The target is a bacterial phospholipase D, or possibly one domain of it. The site is a mostly helical surface where a hydrophobic patch lies beside a polar stretch rich in arginine and aspartate.

Target sequence: MGLFGSSSPAPAEAYFSPGMACLQQIVHRFVSVRKTVDVCVFTITDDRIASAILAAHRRKVALRIITDNDKAFDLGSDIARFQDAGIAVKIDRTPAHMHHKFAIFDRARLVNGSYNWTRSATDVNAENIIDTGDPALVTAFAAEFERLWKSL

The starting design is a 63-residue minibinder: DRDRDRDGDRERSRRERRRLKEEFGLNEEEVDLVLTAMVLLGPPKGPKAALRFARQIIAARAQ

Predicted complex (target, then binder):
Amino acid sequence: MGLFGSSSPAPAEAYFSPGMACLQQIVHRFVSVRKTVDVCVFTITDDRIASAILAAHRRKVALRIITDNDKAFDLGSDIARFQDAGIAVKIDRTPAHMHHKFAIFDRARLVNGSYNWTRSATDVNAENIIDTGDPALVTAFAAEFERLWKSL
Amino acid sequence: DRDRDRDGDRERSRRERRRLKEEFGLNEEEVDLVLTAMVLLGPPKGPKAALRFARQIIAARAQ
């Protein structure tokens, strides 16, 4: 029946910070993913997430990353590490900020919320994510990702 | 602020990666595997647990 067989998707869940819950769920999705991840996140600076991204890439998961960073090419940045590894990265350099914070795993799970992928989002800020397999939401966010990807 | 997050996170990344390499003799790929596993399993419960955990990850990958 739908794109992912006949079973119902796992329930939607919410996670909050400060604390490890959001980080752990994001990393869990990168460890579990089998085929694709589309990442659209305003700020990506947490090395623990960068490590999970790189490990998924080494498993041959097809990754696409959109981020909003004028200084993405600074030596030692996580974005530079992704590009050096051969991951497809596009940087929104338009005057308006791309302020999304979502990722789509295997075209089946959406992680979305206020949580930038930074250590301050783990340790200091009050942030949230929702992790959902709702096909309507996954489809809507996948269309938004494609719109941005094609425009860059 | 975005610049503060980027700069602070980069310095923490460099320090943490160096520590893992020196303490456990890991290359970059192995450090990535260990960092990923440590997040999922929670913080190590001391130096012995961290060392044992890192060795288990490396052994599993070598198979």

The binder's opening loop and first helix face the polar stretch, around target Asp47 and Arg119. Its second helix runs from target Arg58 past Ser51 to the patch at Leu23, Val27 and Val31. All structures and binding changes here are computed, and none is confirmed by measurement. Each step mutates the current lead, the best design so far.

Step 1 is S13R+E29A+T36A. Binder Ser13 rests against target Asp47 and Glu29 against target Arg58, while Thr36 grazes the hydrophobic patch. If these mutations are introduced, binding is predicted to weaken, so the starting design stays. Arg13 and Ala29 keep the same partners, but binder Arg2 loses its hold on target Phe42 and Asp68, which may contribute.

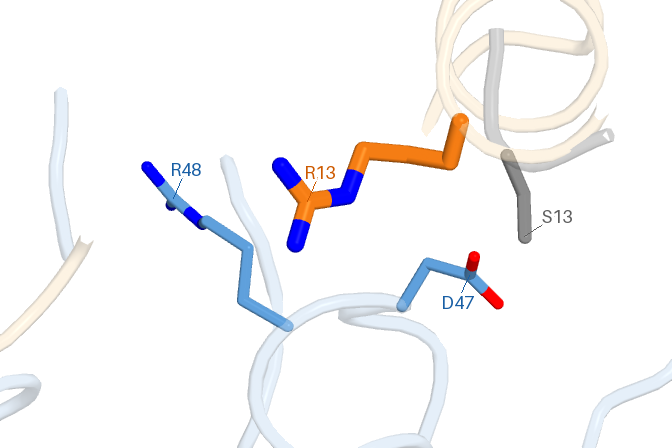
S13R near target Asp47 and Arg48, with the old side chain gray, the new one orange and target residues blue. Dashes in these pictures mark polar contacts in a single prediction; some don't hold up in repeat predictions, and the text doesn't count them.

Step 2 is S13Y+P44G+R61W. Binder Ser13 touches target Asp47, while Pro44 in a loop and Arg61 in the third helix have no steady partner. Should these be adopted, the target is expected to be held more tightly, and the variant becomes the current lead. In a shifted pose, Tyr13 hydrogen-bonds to target Ser51 and Arg81. Trp61 lies against target Val31 and Arg59 and bonds to the Val31 backbone. Both rings offer broad surface with a polar group, so either may explain the gain.

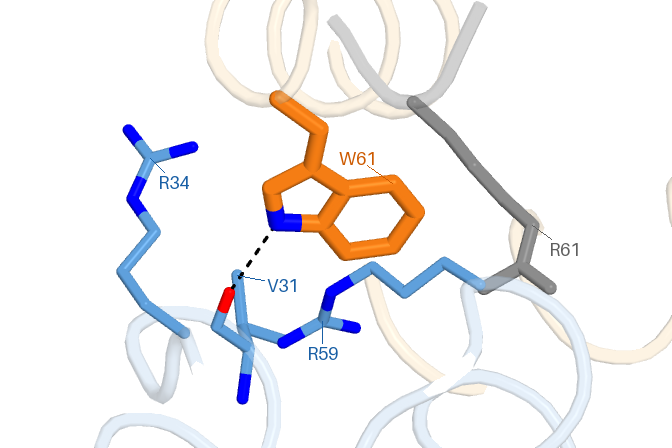
R61W with target Val31, Arg34 and Arg59.

Step 3 is Y13N+V39Y. Binder Tyr13 links target Ser51 and Arg81, and Val39 nestles among target Leu23, Gln24, Val27 and Arg48. According to the prediction, the pair makes the binder far worse at holding the target. No reliable pose emerges, so crowding by the larger ring at position 39 is only a plausible guess.

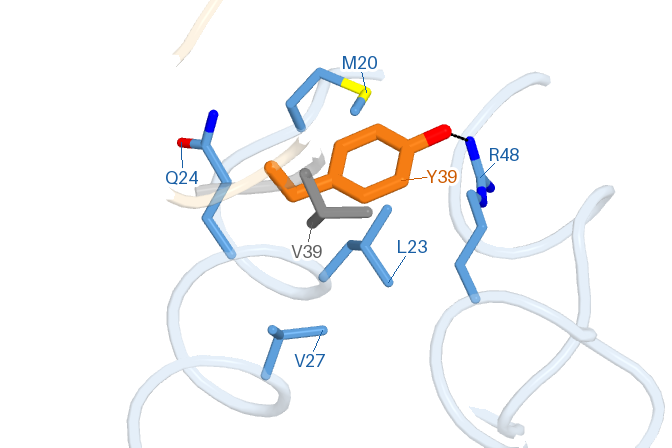
V39Y with target Leu23, Gln24, Val27 and Arg48.

Step 4 is R10N+E29H. Binder Arg10, in the first helix, forms salt bridges with target Asp47 and Asp78 and bonds to the Thr45 backbone; Glu29 touches target Arg58. This variant is modelled to bind far worse. Asn10 keeps the backbone bond but merely rests against Asp47, while His29 adds target Ala55. Losing a direct polar bond to Asp47 is a possible cause.

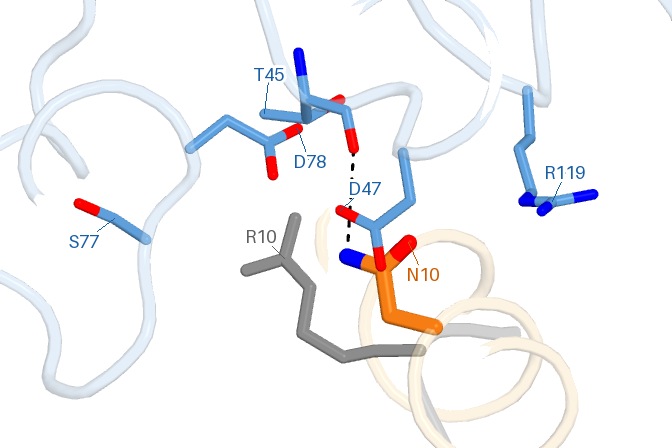
R10N with target Thr45, Asp47 and Asp78.

Step 5 is Y13R+L35N+W61E. Binder Tyr13 bonds to target Ser51 and Arg81, Leu35 grazes that serine, and Trp61 covers target Val31 and Arg59. If all three are introduced, predicted binding weakens. The pose moves, with Asn35 bonding to target Asp47 and Ser51 and Glu61 pairing with target Arg59. These gains may not repay uncovering Val31 and placing binder Arg13 beside the positive Arg81.

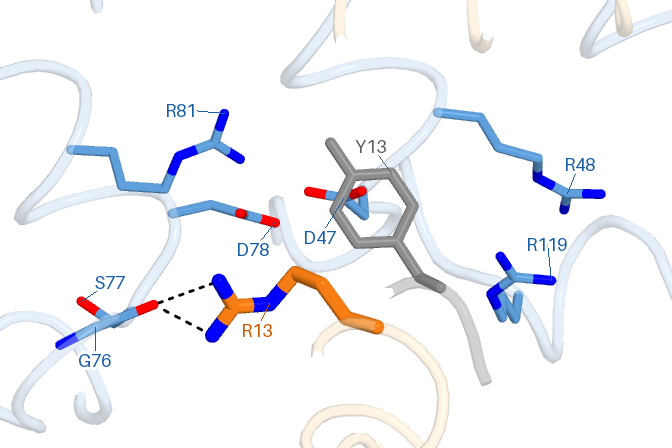
Y13R with target Asp47, Gly76 and Arg81.

Step 6 is R10Y+Y13F+V39A. Binder Arg10 pairs with target Asp47 and Asp78, Tyr13 bonds to target Ser51 and Arg81, and Val39 sits in the hydrophobic patch. Should the set be adopted, the target is expected to be held much more weakly. The pose shifts and Tyr10 bonds to target Asn69 instead. Phe13 lacks the bonding hydroxyl and Ala39 offers less surface, so all three may share the cost.

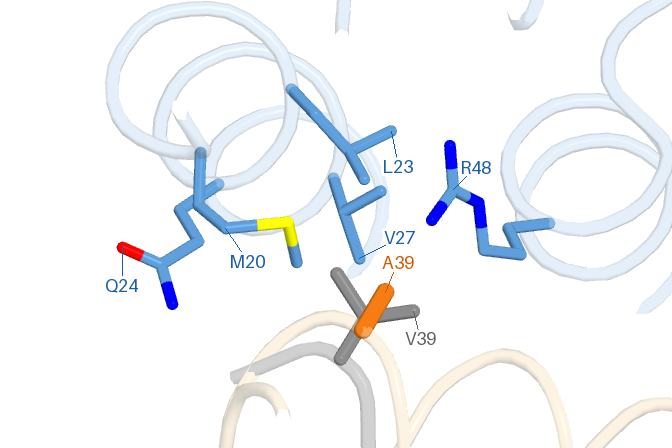
V39A with target Leu23, Gln24, Val27 and Arg48.

Step 7 is D3N+L35K. Binder Asp3, in the opening loop, bonds to target Asn116 and Asn125, and Leu35 brushes target Ser51. The prediction makes this binder worse at holding the target. Asn3 has no steady partner, and nearby binder Asp5 loses hydrogen bonds. Lys35 pairs with target Asp47 but also approaches target Arg119, whose like charge may offset that attraction.

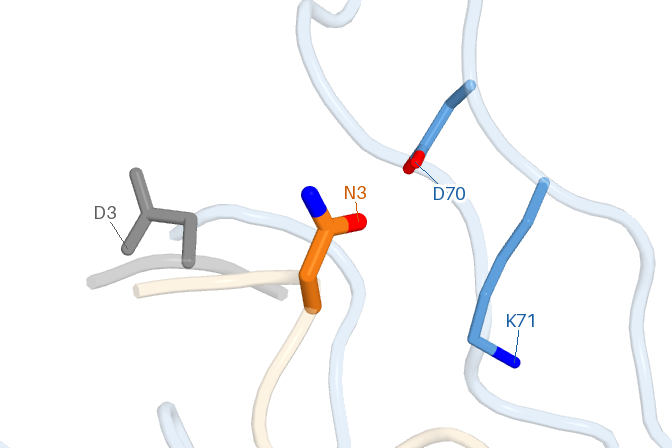
D3N near target Asp70 and Lys71.

Step 8 is D9E+R14K. In the binder's first helix, Asp9 leans on target Arg119 and Arg14 just reaches target Gly76. This variant is computed to bind about the same and is not kept. Glu9 gains a salt bridge to Arg119 while binder Asp3 changes partners. An exposed ion pair competes with water, which may limit its value.

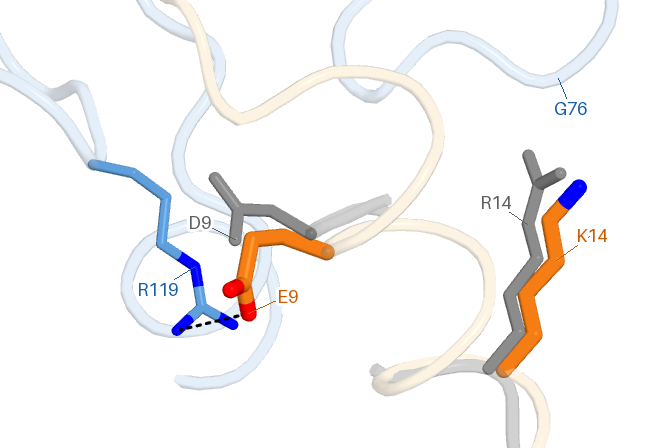
D9E+R14K with target Gly76 and Arg119.

Step 9 is Y13K+L40S. Binder Tyr13 bonds to target Ser51 and Arg81, and Leu40 covers target Val27, His28 and Val31. If the pair is introduced, binding is predicted to weaken sharply. The pose is too uncertain to read, but lysine near an arginine and serine on a hydrophobic surface both seem poor matches.

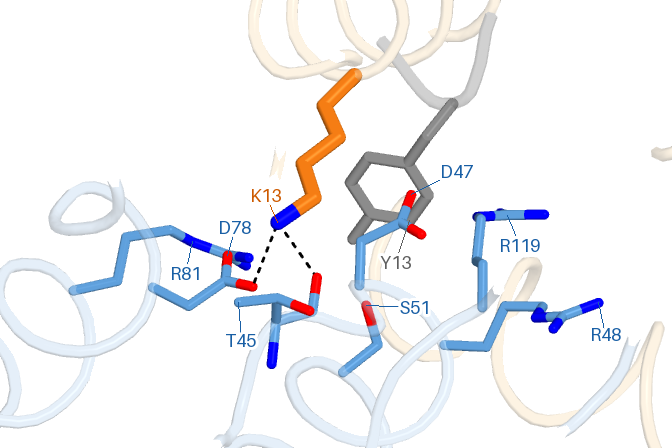
Y13K with target Asp47, Ser51 and Arg81.

Step 10 is D32E+L40I. Binder Asp32 bonds to target Ser51 and pairs with Arg58 and Arg81, while Leu40 lies on the hydrophobic patch. Should both be adopted, the modelled hold on the target is far weaker. Glu32 reaches target Leu54 and Ala55 but loses the Arg58 bridge, and Ile40 loses target His28. Since both mutations preserve chemical character, shape probably matters at one or both positions.

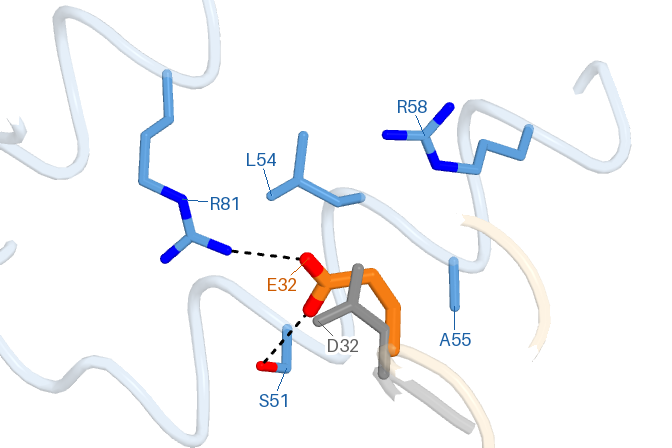
D32E with target Ser51, Leu54, Ala55, Arg58 and Arg81.

Step 11 is D9Q+L35H. Binder Asp9 rests on target Arg119, and Leu35 skims target Ser51. According to the prediction, the binder becomes far worse at holding the target. Gln9 bonds to Arg119, His35 remains peripheral, and the opening loop loses some bonds. These contacts do not explain so large a drop.

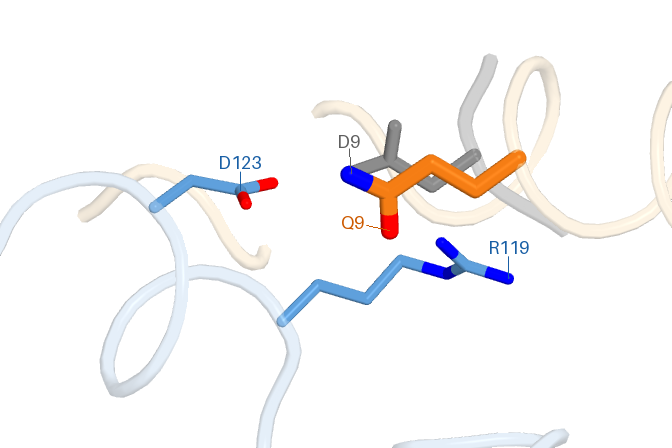
D9Q with target Arg119 and Asp123.

Step 12 is E29L+T36A. Binder Glu29 touches only target Arg58, and Thr36 lightly meets target Val27, Val31, Ser51 and Ala52. This variant is predicted to bind better and becomes the current lead. Leu29 spreads across target Ala55, Arg58 and Arg59, and Ala36 settles on Ala52. Leucine may suit the arginines' hydrocarbon stems, and alanine may let the helices sit closer, but their effects are not separated.

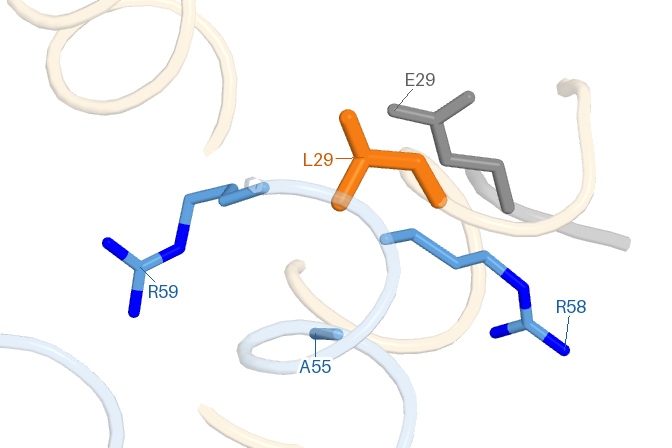
E29L with target Ala55, Arg58 and Arg59.

Step 13 is R14S+L29I+F53Q. Binder Arg14 now bonds to the backbone of target Gly76, Leu29 spans target Ala55, Arg58 and Arg59, and Phe53 grazes target Val31. If these are introduced, computed binding weakens. Ile29 keeps only Arg58, and Ser14 and Gln53 have no lasting contact. The small losses may add up, or removing phenylalanine may loosen the binder's own fold.

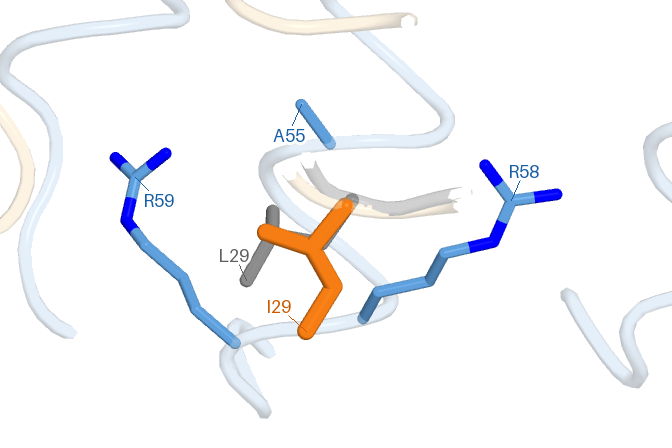
L29I with target Ala55, Arg58 and Arg59.

Step 14 is F24Y+L35F+I57L. Binder Phe24 has no steady partner, Leu35 rests on target Ser51, and Ile57 on target Val31. Should these be adopted, the target is expected to be held about equally tightly, so the current lead stays. Tyr24 remains unengaged, Phe35 grazes Ser51 and Leu57 keeps Val31, suggesting that these positions tolerate similar side chains.

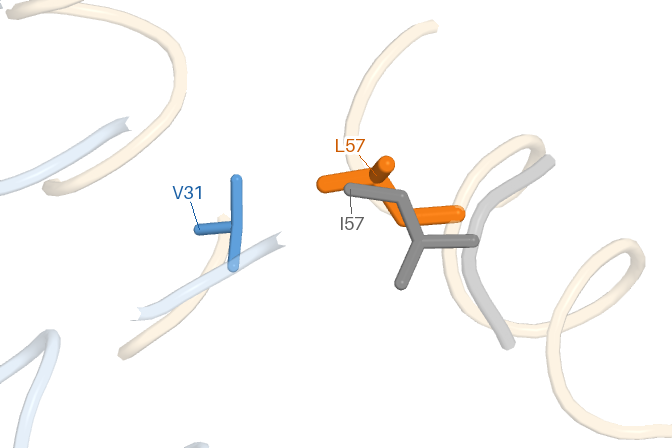
I57L with target Val31.

Step 15 is L33V+L35F. In the binder's second helix, Leu33 lies against target Ala55 and Leu35 against target Ser51. According to the prediction, the pair makes the binder better at holding the target, and both are carried forward. Each new residue touches its partner only lightly, while binder Trp61 regains its bond to the backbone of target Val31. A subtle reseating of the helices is possible, but the local contacts do not explain the gain.

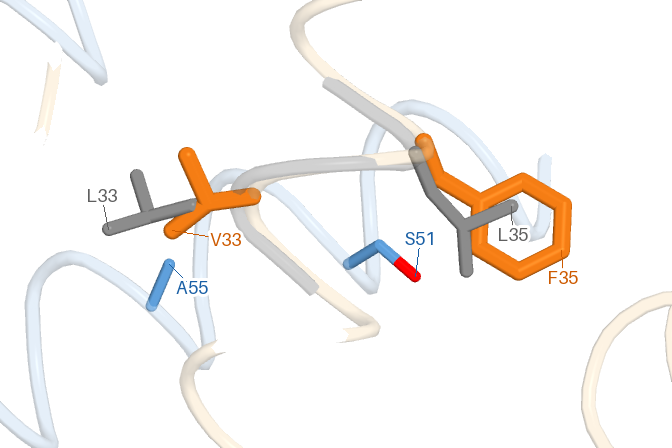
L33V+L35F with target Ser51 and Ala55.

Step 16 is R10W+Y13Q+E28S. Binder Arg10 engages target Thr45, Asp47 and Asp78, Tyr13 lies on target Asp47 and Arg81 and bonds to Ser51 and Arg81, and Glu28 brushes target Arg58. This variant is modelled to bind far worse. Gln13 preserves the hydrogen bonds and Ser28 changes little, but Trp10 leaves the aspartates for Arg81. That departure, or the loss of the tyrosine ring, probably contributes.

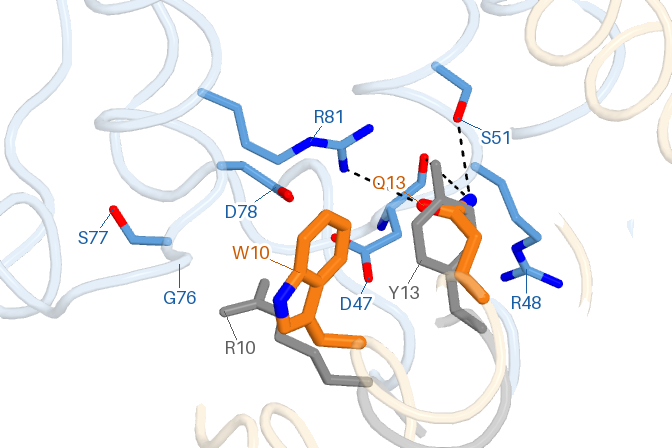
R10W+Y13Q with target Asp47, Ser51, Asp78 and Arg81.

Step 17 is D3Q+R4E. Neither Asp3 nor Arg4 of the current lead has a steady target contact. If the pair is introduced, predicted binding stays about the same, and neither is kept. Gln3 just reaches target Lys71 and Glu4 stays free, as might be expected of a loosely attached loop.

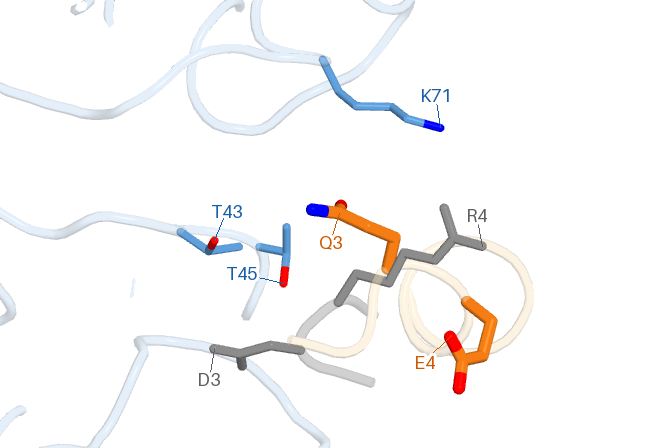
D3Q+R4E near target Thr43, Thr45 and Lys71.

Step 18 is R2H+L29M. Binder Arg2 bonds through its backbone to target Ser120, and Leu29 touches target Ala55 and Arg58. Should both be adopted, the computed hold is about as tight, leaving the current lead in place. His2 keeps the bond, presumably because it needs no particular side chain. Met29 keeps only Arg58, suggesting that its Ala55 contact is dispensable.

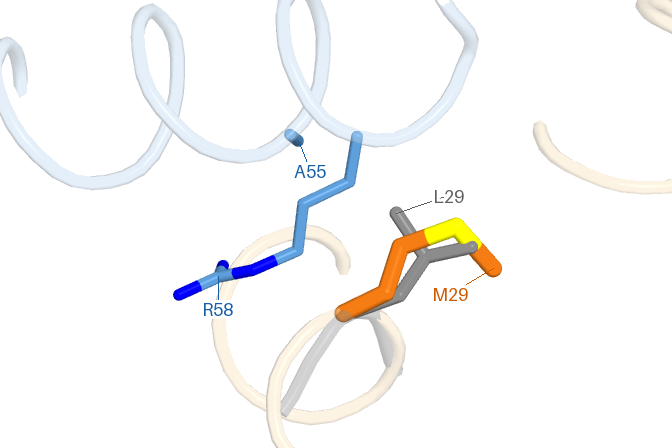
L29M with target Ala55 and Arg58.

Step 19 is D3F+R10H. Binder Asp3 is unengaged, while Arg10 bonds to target Thr45 and pairs with Asp47 and Asp78. According to the prediction, the binder is no better or worse at holding the target, and the current lead stays. His10 hydrogen-bonds to Asp47, and the Phe3 backbone bonds to target Ser120. A direct bond to Asp47 may stand in for the salt bridges, although Phe3 could also be compensating.

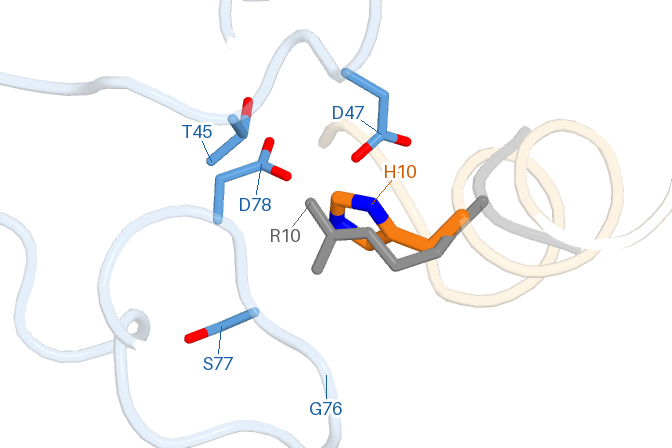
R10H with target Thr45, Asp47 and Asp78.

The best design overall comes from step 15. It carries S13Y+E29L+L33V+L35F+T36A+P44G+R61W, has a confidently modelled interface, and is predicted to bind far better than the start.

Final sequence: DRDRDRDGDRERYRRERRRLKEEFGLNELEVDVVFAAMVLLGPGKGPKAALRFARQIIAAWAQ

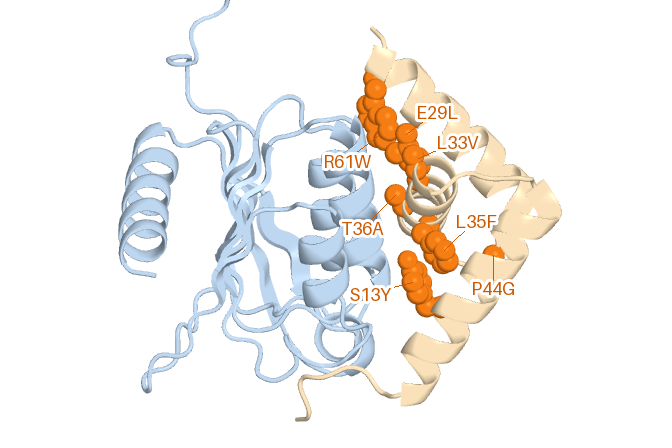
The final complex, with the target pale blue, the binder pale orange and side chains that differ from the start as orange spheres.

On the polar side of this site, the predictions favor a binder with tyrosine at position 13, bonding to target Ser51 and Arg81, and aspartate at 32, joining target Ser51 and Arg58. Position 10 appears to need a side chain that bonds directly to target Asp47: arginine, or perhaps histidine. On the hydrophobic side, they favor binder Val39 and Leu40 around target Val27, with Trp61 over target Val31 and Arg59. Along the second helix, they favor leucine or methionine at 29 against target Arg58, with valine at 33, a hydrophobic residue at 35 and alanine at 36. Binder positions 2 to 4 look comparatively tolerant.

The predictions disfavor variants that replace binder Tyr13, put polar or charged residues at 35, or alter the size or shape of 32, 39 and 40. Added salt bridges bring no clear benefit, especially when the new charge also sits near a like charge on the target. Because every step combines mutations, these preferences for single positions remain inferences.